Student: The target is a DUF5640 domain-containing protein from Bacteroidales, possibly just one domain of it: MKNILFTLFAILILTSCSKDEEDWTELNSNNIIGYWSTGIEGTHKLLSFDEDGTGSFGIYSNATPISFQMFDYKIEEGRIYIYDVYPDEKTPYYLDCKISGTTLKVETGSEAGTYKKQK

The starting design is a minibinder of 71 residues: PSLREILIARAKSLAREYKILRKRRKEVRAAGGEDAPAQLAAIEKQMKSVLKQHAETYKQEFKLAALEAQQ

Predicted structure:
Amino acid sequence: MKNILFTLFAILILTSCSKDEEDWTELNSNNIIGYWSTGIEGTHKLLSFDEDGTGSFGIYSNATPISFQMFDYKIEEGRIYIYDVYPDEKTPYYLDCKISGTTLKVETGSEAGTYKKQK
Amino acid sequence: PSLREILIARAKSLAREYKILRKRRKEVRAAGGEDAPAQLAAIEKQMKSVLKQHAETYKQEFKLAALEAQQ
Repeated sequence: MKNILFTLFAILILTSCSKDEEDWTELNSNNIIGYWSTGIEGTHKLLSFDEDGTGSFGIYSNATPISFQMFDYKIEEGRIYIYDVYPDEKTPYYLDCKISGTTLKVETGSEAGTYKKQK
Repeated sequence: PSLREILIARAKSLAREYKILRKRRKEVRAAGGEDAPAQLAAIEKQMKSVLKQHAETYKQEFKLAALEAQQ
């Protein structure tokens, strides 16, 4: 008999997960332009994308750069294709990310994080 | 102009110089030739120097922004 309580309990645990669905838009060559940061203190990340198809990525501890690189990029079907990275000559790769207004969320990789656009 | 504005302008100038050097590097790699290794070495030395100056300039600008926030 009486596995109904365990089944209902398992269902309740699974349904207690809530998620906020943000109003994310498709990333494109216009809305990515600018300077993005995950913070201003402690360990934080900076991304920049320029209209000429170049950009930069840096990791900082307060004002001290831990790493800094520049790259070329293209927008391909809502993803950022990163190539010609210097000085750390990496194989080209994609950034999977979402954008909503002044928020950029990078899903994976060393660039992962939630960025706000700098004014 | 304020000191911070001077540092921002310097950082932008260094970024432009870096982009010019990257374009030259791409052109030398594409053209090739017997002189390409020496040309690439010279360009890459310049790129490393400009990138270092850019990172240092940005560090100085960040310190000033933090000090201004305290006032």

What does the site look like?

Tutor: Two binder helices lie against the target's strands and neighboring loops. Helix 1 supplies positive charges: K19, R22 and K26 pair with target D52, D72 and D84, respectively, while R25 and R29 reach target E89. Helix 2 uses residues such as M47, L51, A55 and F62 to cover a more hydrophobic surface, including target Y86, M70, F68, P65 and I40. All structures and outcomes here are computed predictions, so real binding may differ.

Student: What does the binder mutation K26→I do in the first trial?

Tutor: It is predicted to be neutral. The salt bridge from helix 1 to target D84 disappears, and isoleucine finds no lasting partner, which suggests that this charge pair is dispensable. The starting design remains the parent sequence, the one on which further mutations are made.

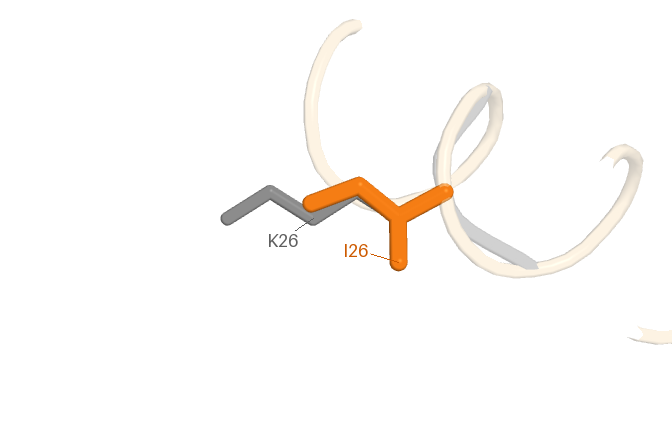
K26→I, with the old binder laid onto the new pose, the old side chain gray and the new one orange; target residues, blue in close-ups, are too distant to appear here. Each close-up shows one of several predicted models, with close polar atoms joined by dashes; some don't hold up in repeat predictions, and the text doesn't count them.

Student: What about I8→K, earlier in that helix?

Tutor: Predicted binding is stronger. Isoleucine has no consistent contact with the target, and lysine only grazes target K119, while binder R22 loses a hydrogen bond to the backbone of target D84. These contacts do not explain the gain, though a polar residue may suit a position on the fringe of the interface. K8 joins the parent sequence.

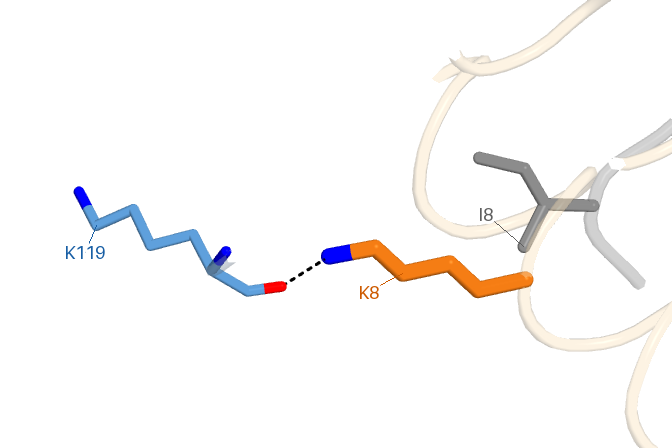
I8→K beside target K119.

Student: How does Y18→L fare?

Tutor: It is predicted to be deleterious, so Y18 stays. Both side chains rest against target M70 and Y86 from helix 1, and binder R22 even recovers its hydrogen bond to the backbone of target D84. Branched leucine may fit this space less comfortably than a flat ring, but the contacts give no clear cause.

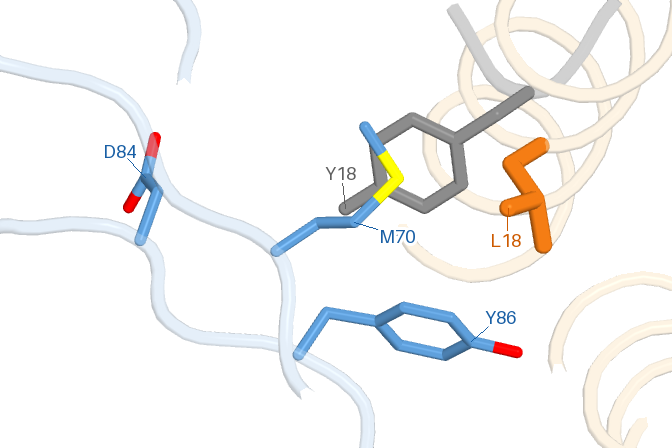
Y18→L with target M70, D84 and Y86.

Student: And M47→I, on helix 2?

Tutor: Predicted binding is much weaker. Isoleucine still meets target Y86, as methionine does, so the difference may lie in shape. Methionine is long and flexible enough to settle along an aromatic ring, whereas isoleucine branches next to the backbone and has less freedom to adapt.

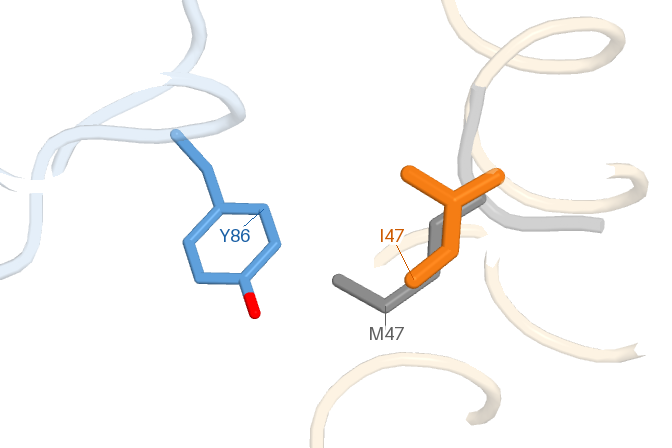
M47→I next to target Y86.

Student: One turn along, what happens with L51→Y?

Tutor: That mutation is predicted to be strongly deleterious. Leucine nestles among target F68, M70, Y86 and P87, but with tyrosine the binder cannot be placed reliably. The larger ring, with its polar hydroxyl, probably does not fit this hydrophobic hollow.

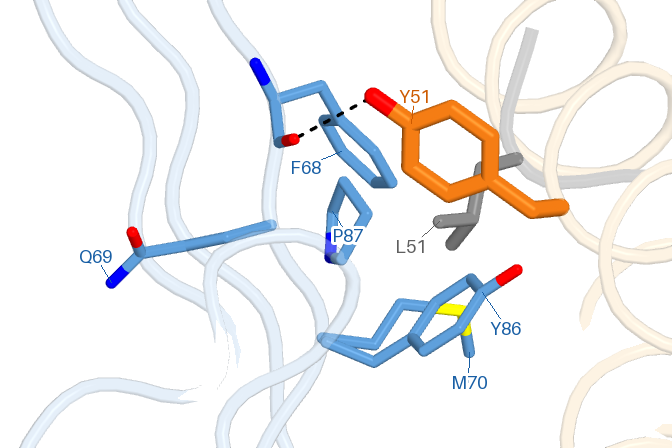
L51→Y among target F68, Q69, M70, Y86 and P87.

Student: What is the outcome for A55→Y?

Tutor: Much weaker predicted binding. This helix 2 alanine lies against target P65 and F68 and has a backbone hydrogen bond with target Y60. The tyrosine variant has no dependable binding arrangement, plausibly because the helix runs too close to the target to admit a ring.

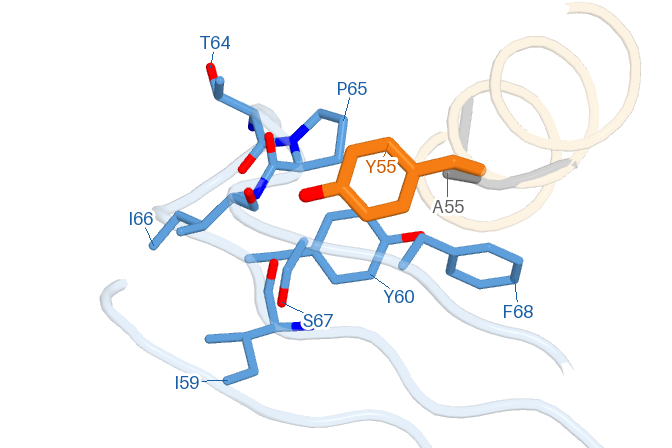
A55→Y laid onto the earlier design's pose, with target residues including Y60, P65 and F68.

Student: And A55→I at the same position?

Tutor: It too is predicted to be strongly deleterious. In place of alanine's close contacts, there is again only an uncertain placement of the binder. Even a purely hydrophobic side chain seems to be too bulky here, and the parent sequence keeps A55.

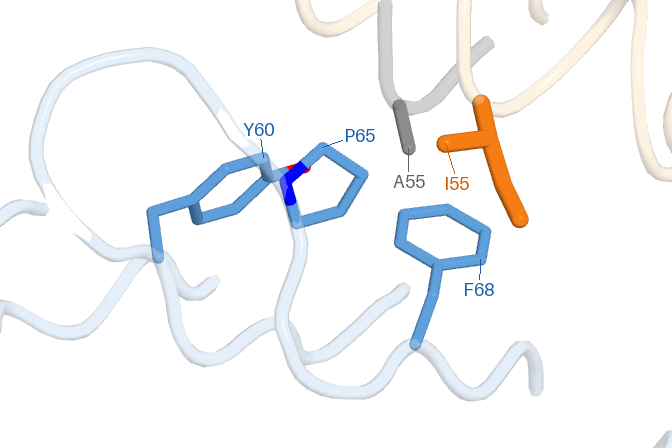
A55→I with target Y60, P65 and F68.

Student: Back on helix 1, what does R22→N do?

Tutor: Predicted binding is weaker. Arginine forms a salt bridge with target D72, whereas the shorter, uncharged asparagine only brushes target D84 and Y86. The binder also shifts: L51 parts from target M70 and Y86, and A55 loses its hydrogen bond with target Y60. R22 thus appears to help position both helices.

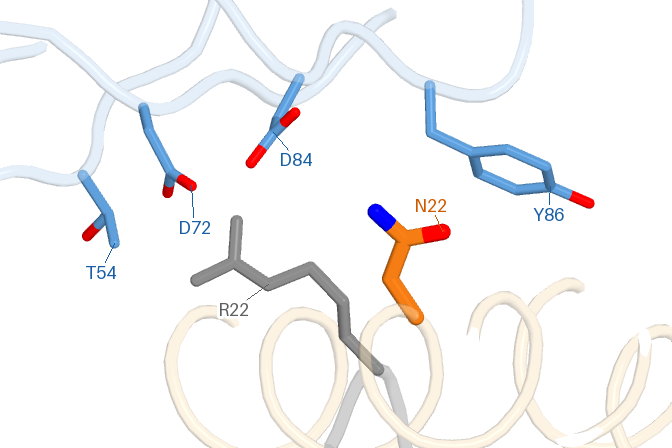
R22→N with target T54, D72, D84 and Y86.

Student: How does K8→Y compare with the parent sequence?

Tutor: Predicted binding is about the same. Where lysine only skims target K119, tyrosine leans on both Y35 and K119 of the target, and binder K12 gains a salt bridge with target D50. Extra contacts do not necessarily add up to a better design, and K8 stays.

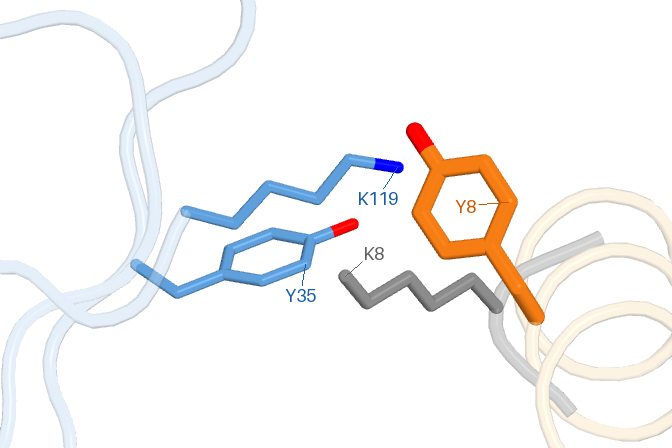
K8→Y near target Y35 and K119.

Student: What about the nearby A11→K?

Tutor: It is predicted to be deleterious. Alanine makes no regular target contact, and lysine comes only just within reach of target Y35 and D50, without a salt bridge. Meanwhile, binder R25 and L51 lose their packing against target Y86. The longer side chain may disturb how the binder sits while offering little in return.

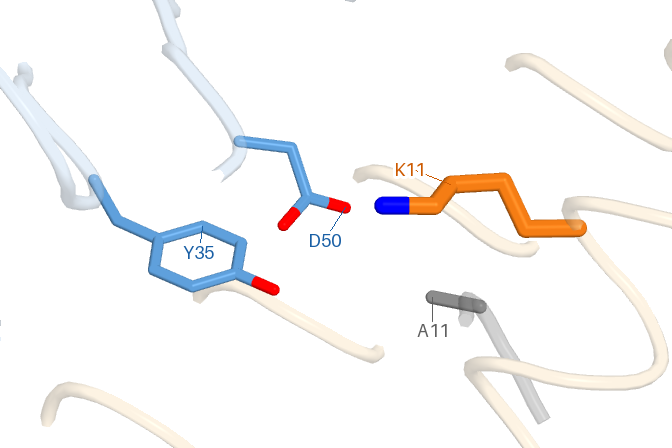
A11→K near target Y35 and D50.

Student: What comes of K59→G, on helix 2?

Tutor: Predicted binding is much stronger, and G59 enters the parent sequence alongside K8. Lysine lies against target Y60 and A63, which glycine hardly reaches. Glycine usually costs a helix some stability, so a reasonable inference is that removing an awkwardly placed, charged side chain outweighs that cost.

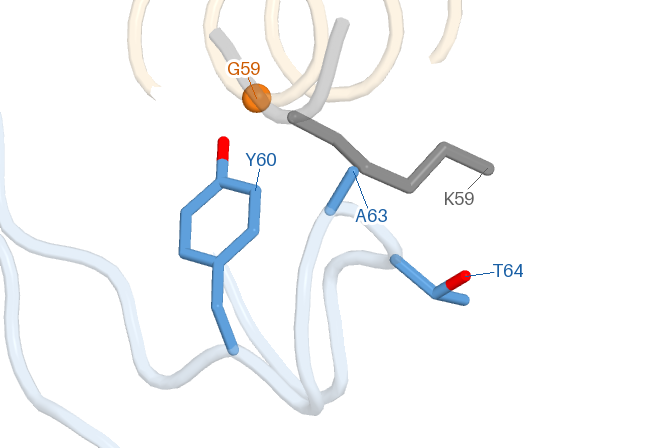
K59→G with target Y60, A63 and T64.

Student: On that background, what does A55→G do?

Tutor: It is predicted to be neutral, so alanine remains. Glycine keeps the backbone hydrogen bond with target Y60 but gives up packing against target P65 and F68, and several contacts elsewhere rearrange. Taken with the tyrosine and isoleucine variants, this suggests that being small matters more here than the contacts of alanine's methyl group.

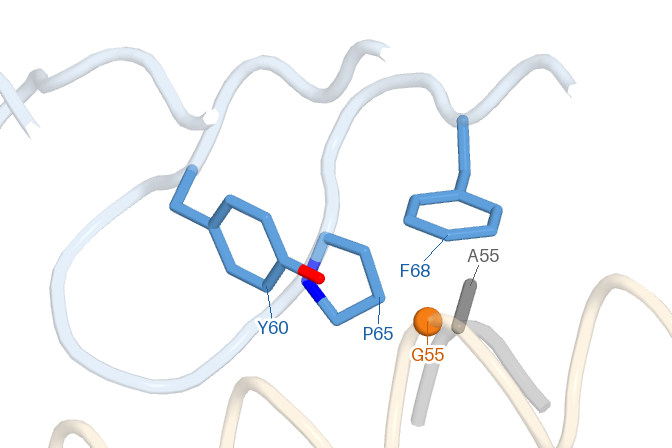
A55→G beside target Y60, P65 and F68.

Student: And Y18→G, on helix 1?

Tutor: This mutation is predicted to be strongly beneficial and is added to the parent sequence. Tyrosine's packing against target M70 and Y86 gives way to a faint contact with M70. Binder K19 switches from target D50 and D52 to D72, and binder K12 pairs with target E51. Since leucine fares worse than tyrosine, size alone is no guide. Perhaps removing the side chain lets the helix settle in a way that neither a ring nor a branched chain allows.

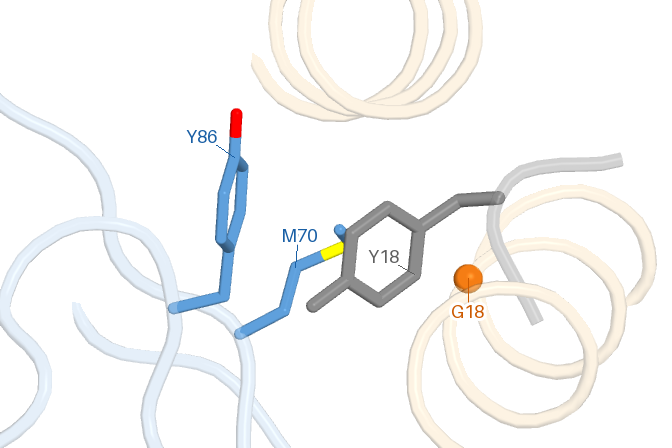
Y18→G with target M70 and Y86.

Student: What does the charge reversal R29→E do?

Tutor: Predicted binding is essentially unchanged, and R29 stays. Its salt bridge with target E89 is lost, and glutamate picks up no stable contact. Binder R25 also pairs with target E89, which may make R29 redundant.

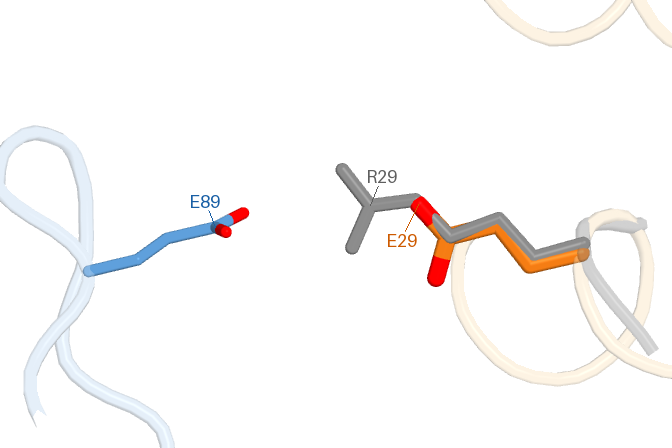
R29→E and target E89.

Student: And the same reversal at the start of that helix, R4→E?

Tutor: It is also predicted to be neutral and is not carried forward. Either side chain rests against target K119. Glutamate could in principle pair with that lysine, but no salt bridge appears, so charge seems to matter little at this position.

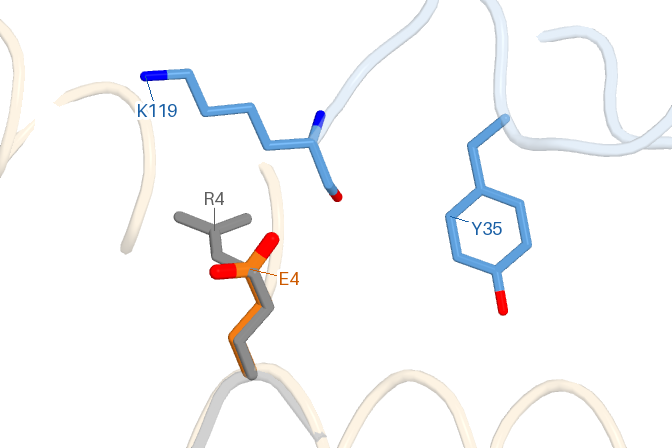
R4→E with target Y35 and K119.

Student: How does R22→W turn out?

Tutor: Predicted binding is much weaker. In this parent sequence, arginine forms salt bridges with target D72 and D84, hydrogen bonds to the D84 backbone, and lies against target F71 and Y86. Tryptophan retains packing against target D84 and Y86 but none of those polar links. As with asparagine, the likely problem is losing a long, positive side chain at an acidic patch.

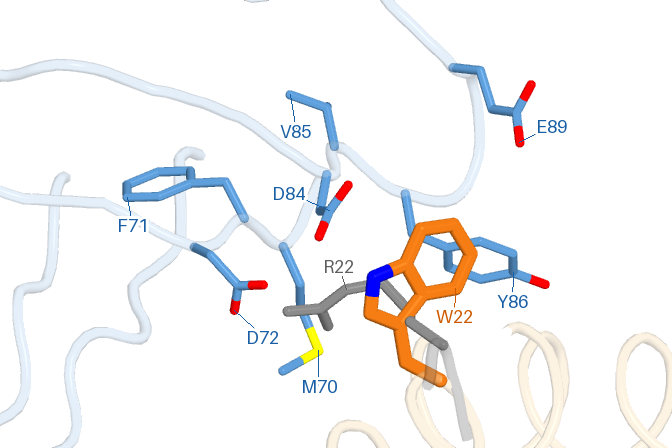
R22→W among target residues including F71, D72, D84 and Y86.

Student: What about K63→L, late in helix 2?

Tutor: The prediction is neutral, so K63 stays. Lysine and leucine each make only glancing contact with target A63, suggesting that this position contributes little to the interface.

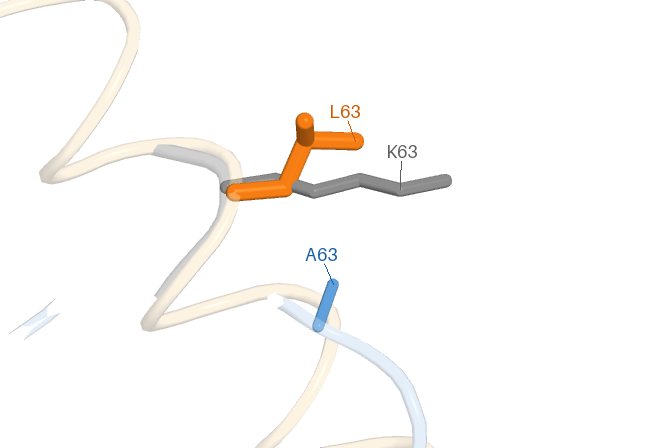
K63→L beside target A63.

Student: Which design ranks highest overall?

Tutor: The one carrying I8→K, K59→G and Y18→G, whose predicted binding is much stronger than that of the starting design: PSLREILKARAKSLAREGKILRKRRKEVRAAGGEDAPAQLAAIEKQMKSVLKQHAETYGQEFKLAALEAQQ

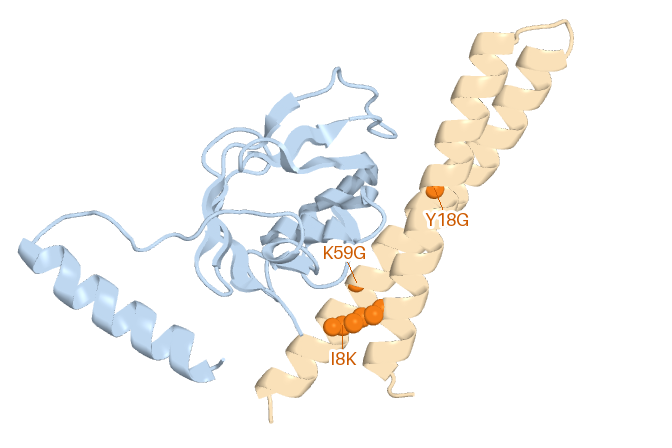
The final complex, with the target pale blue, the binder pale orange and the side chains that differ from the start as orange spheres.

Student: So what does this target want from a binder?

Tutor: On helix 1, the predictions favor arginine at position 22, facing target D72 and D84. The salt bridges from binder K26 and R29 each appear dispensable. At binder position 8, lysine is preferred to isoleucine, and tyrosine does about as well as lysine.

On helix 2, they favor well-fitting hydrophobic side chains: flexible M47 against target Y86, and L51 among target F68, M70, Y86 and P87. Binder Y58 and F62 extend the interface over target Y35, L46 and I40, though no trial tests replacements for them.

They also favor leaving room, with glycine at binder positions 18 and 59 and alanine or glycine at 55. The binder substitutions to avoid are bulky residues at 55, tyrosine at 51, isoleucine at 47, leucine at 18, lysine at 11, and asparagine or tryptophan at 22.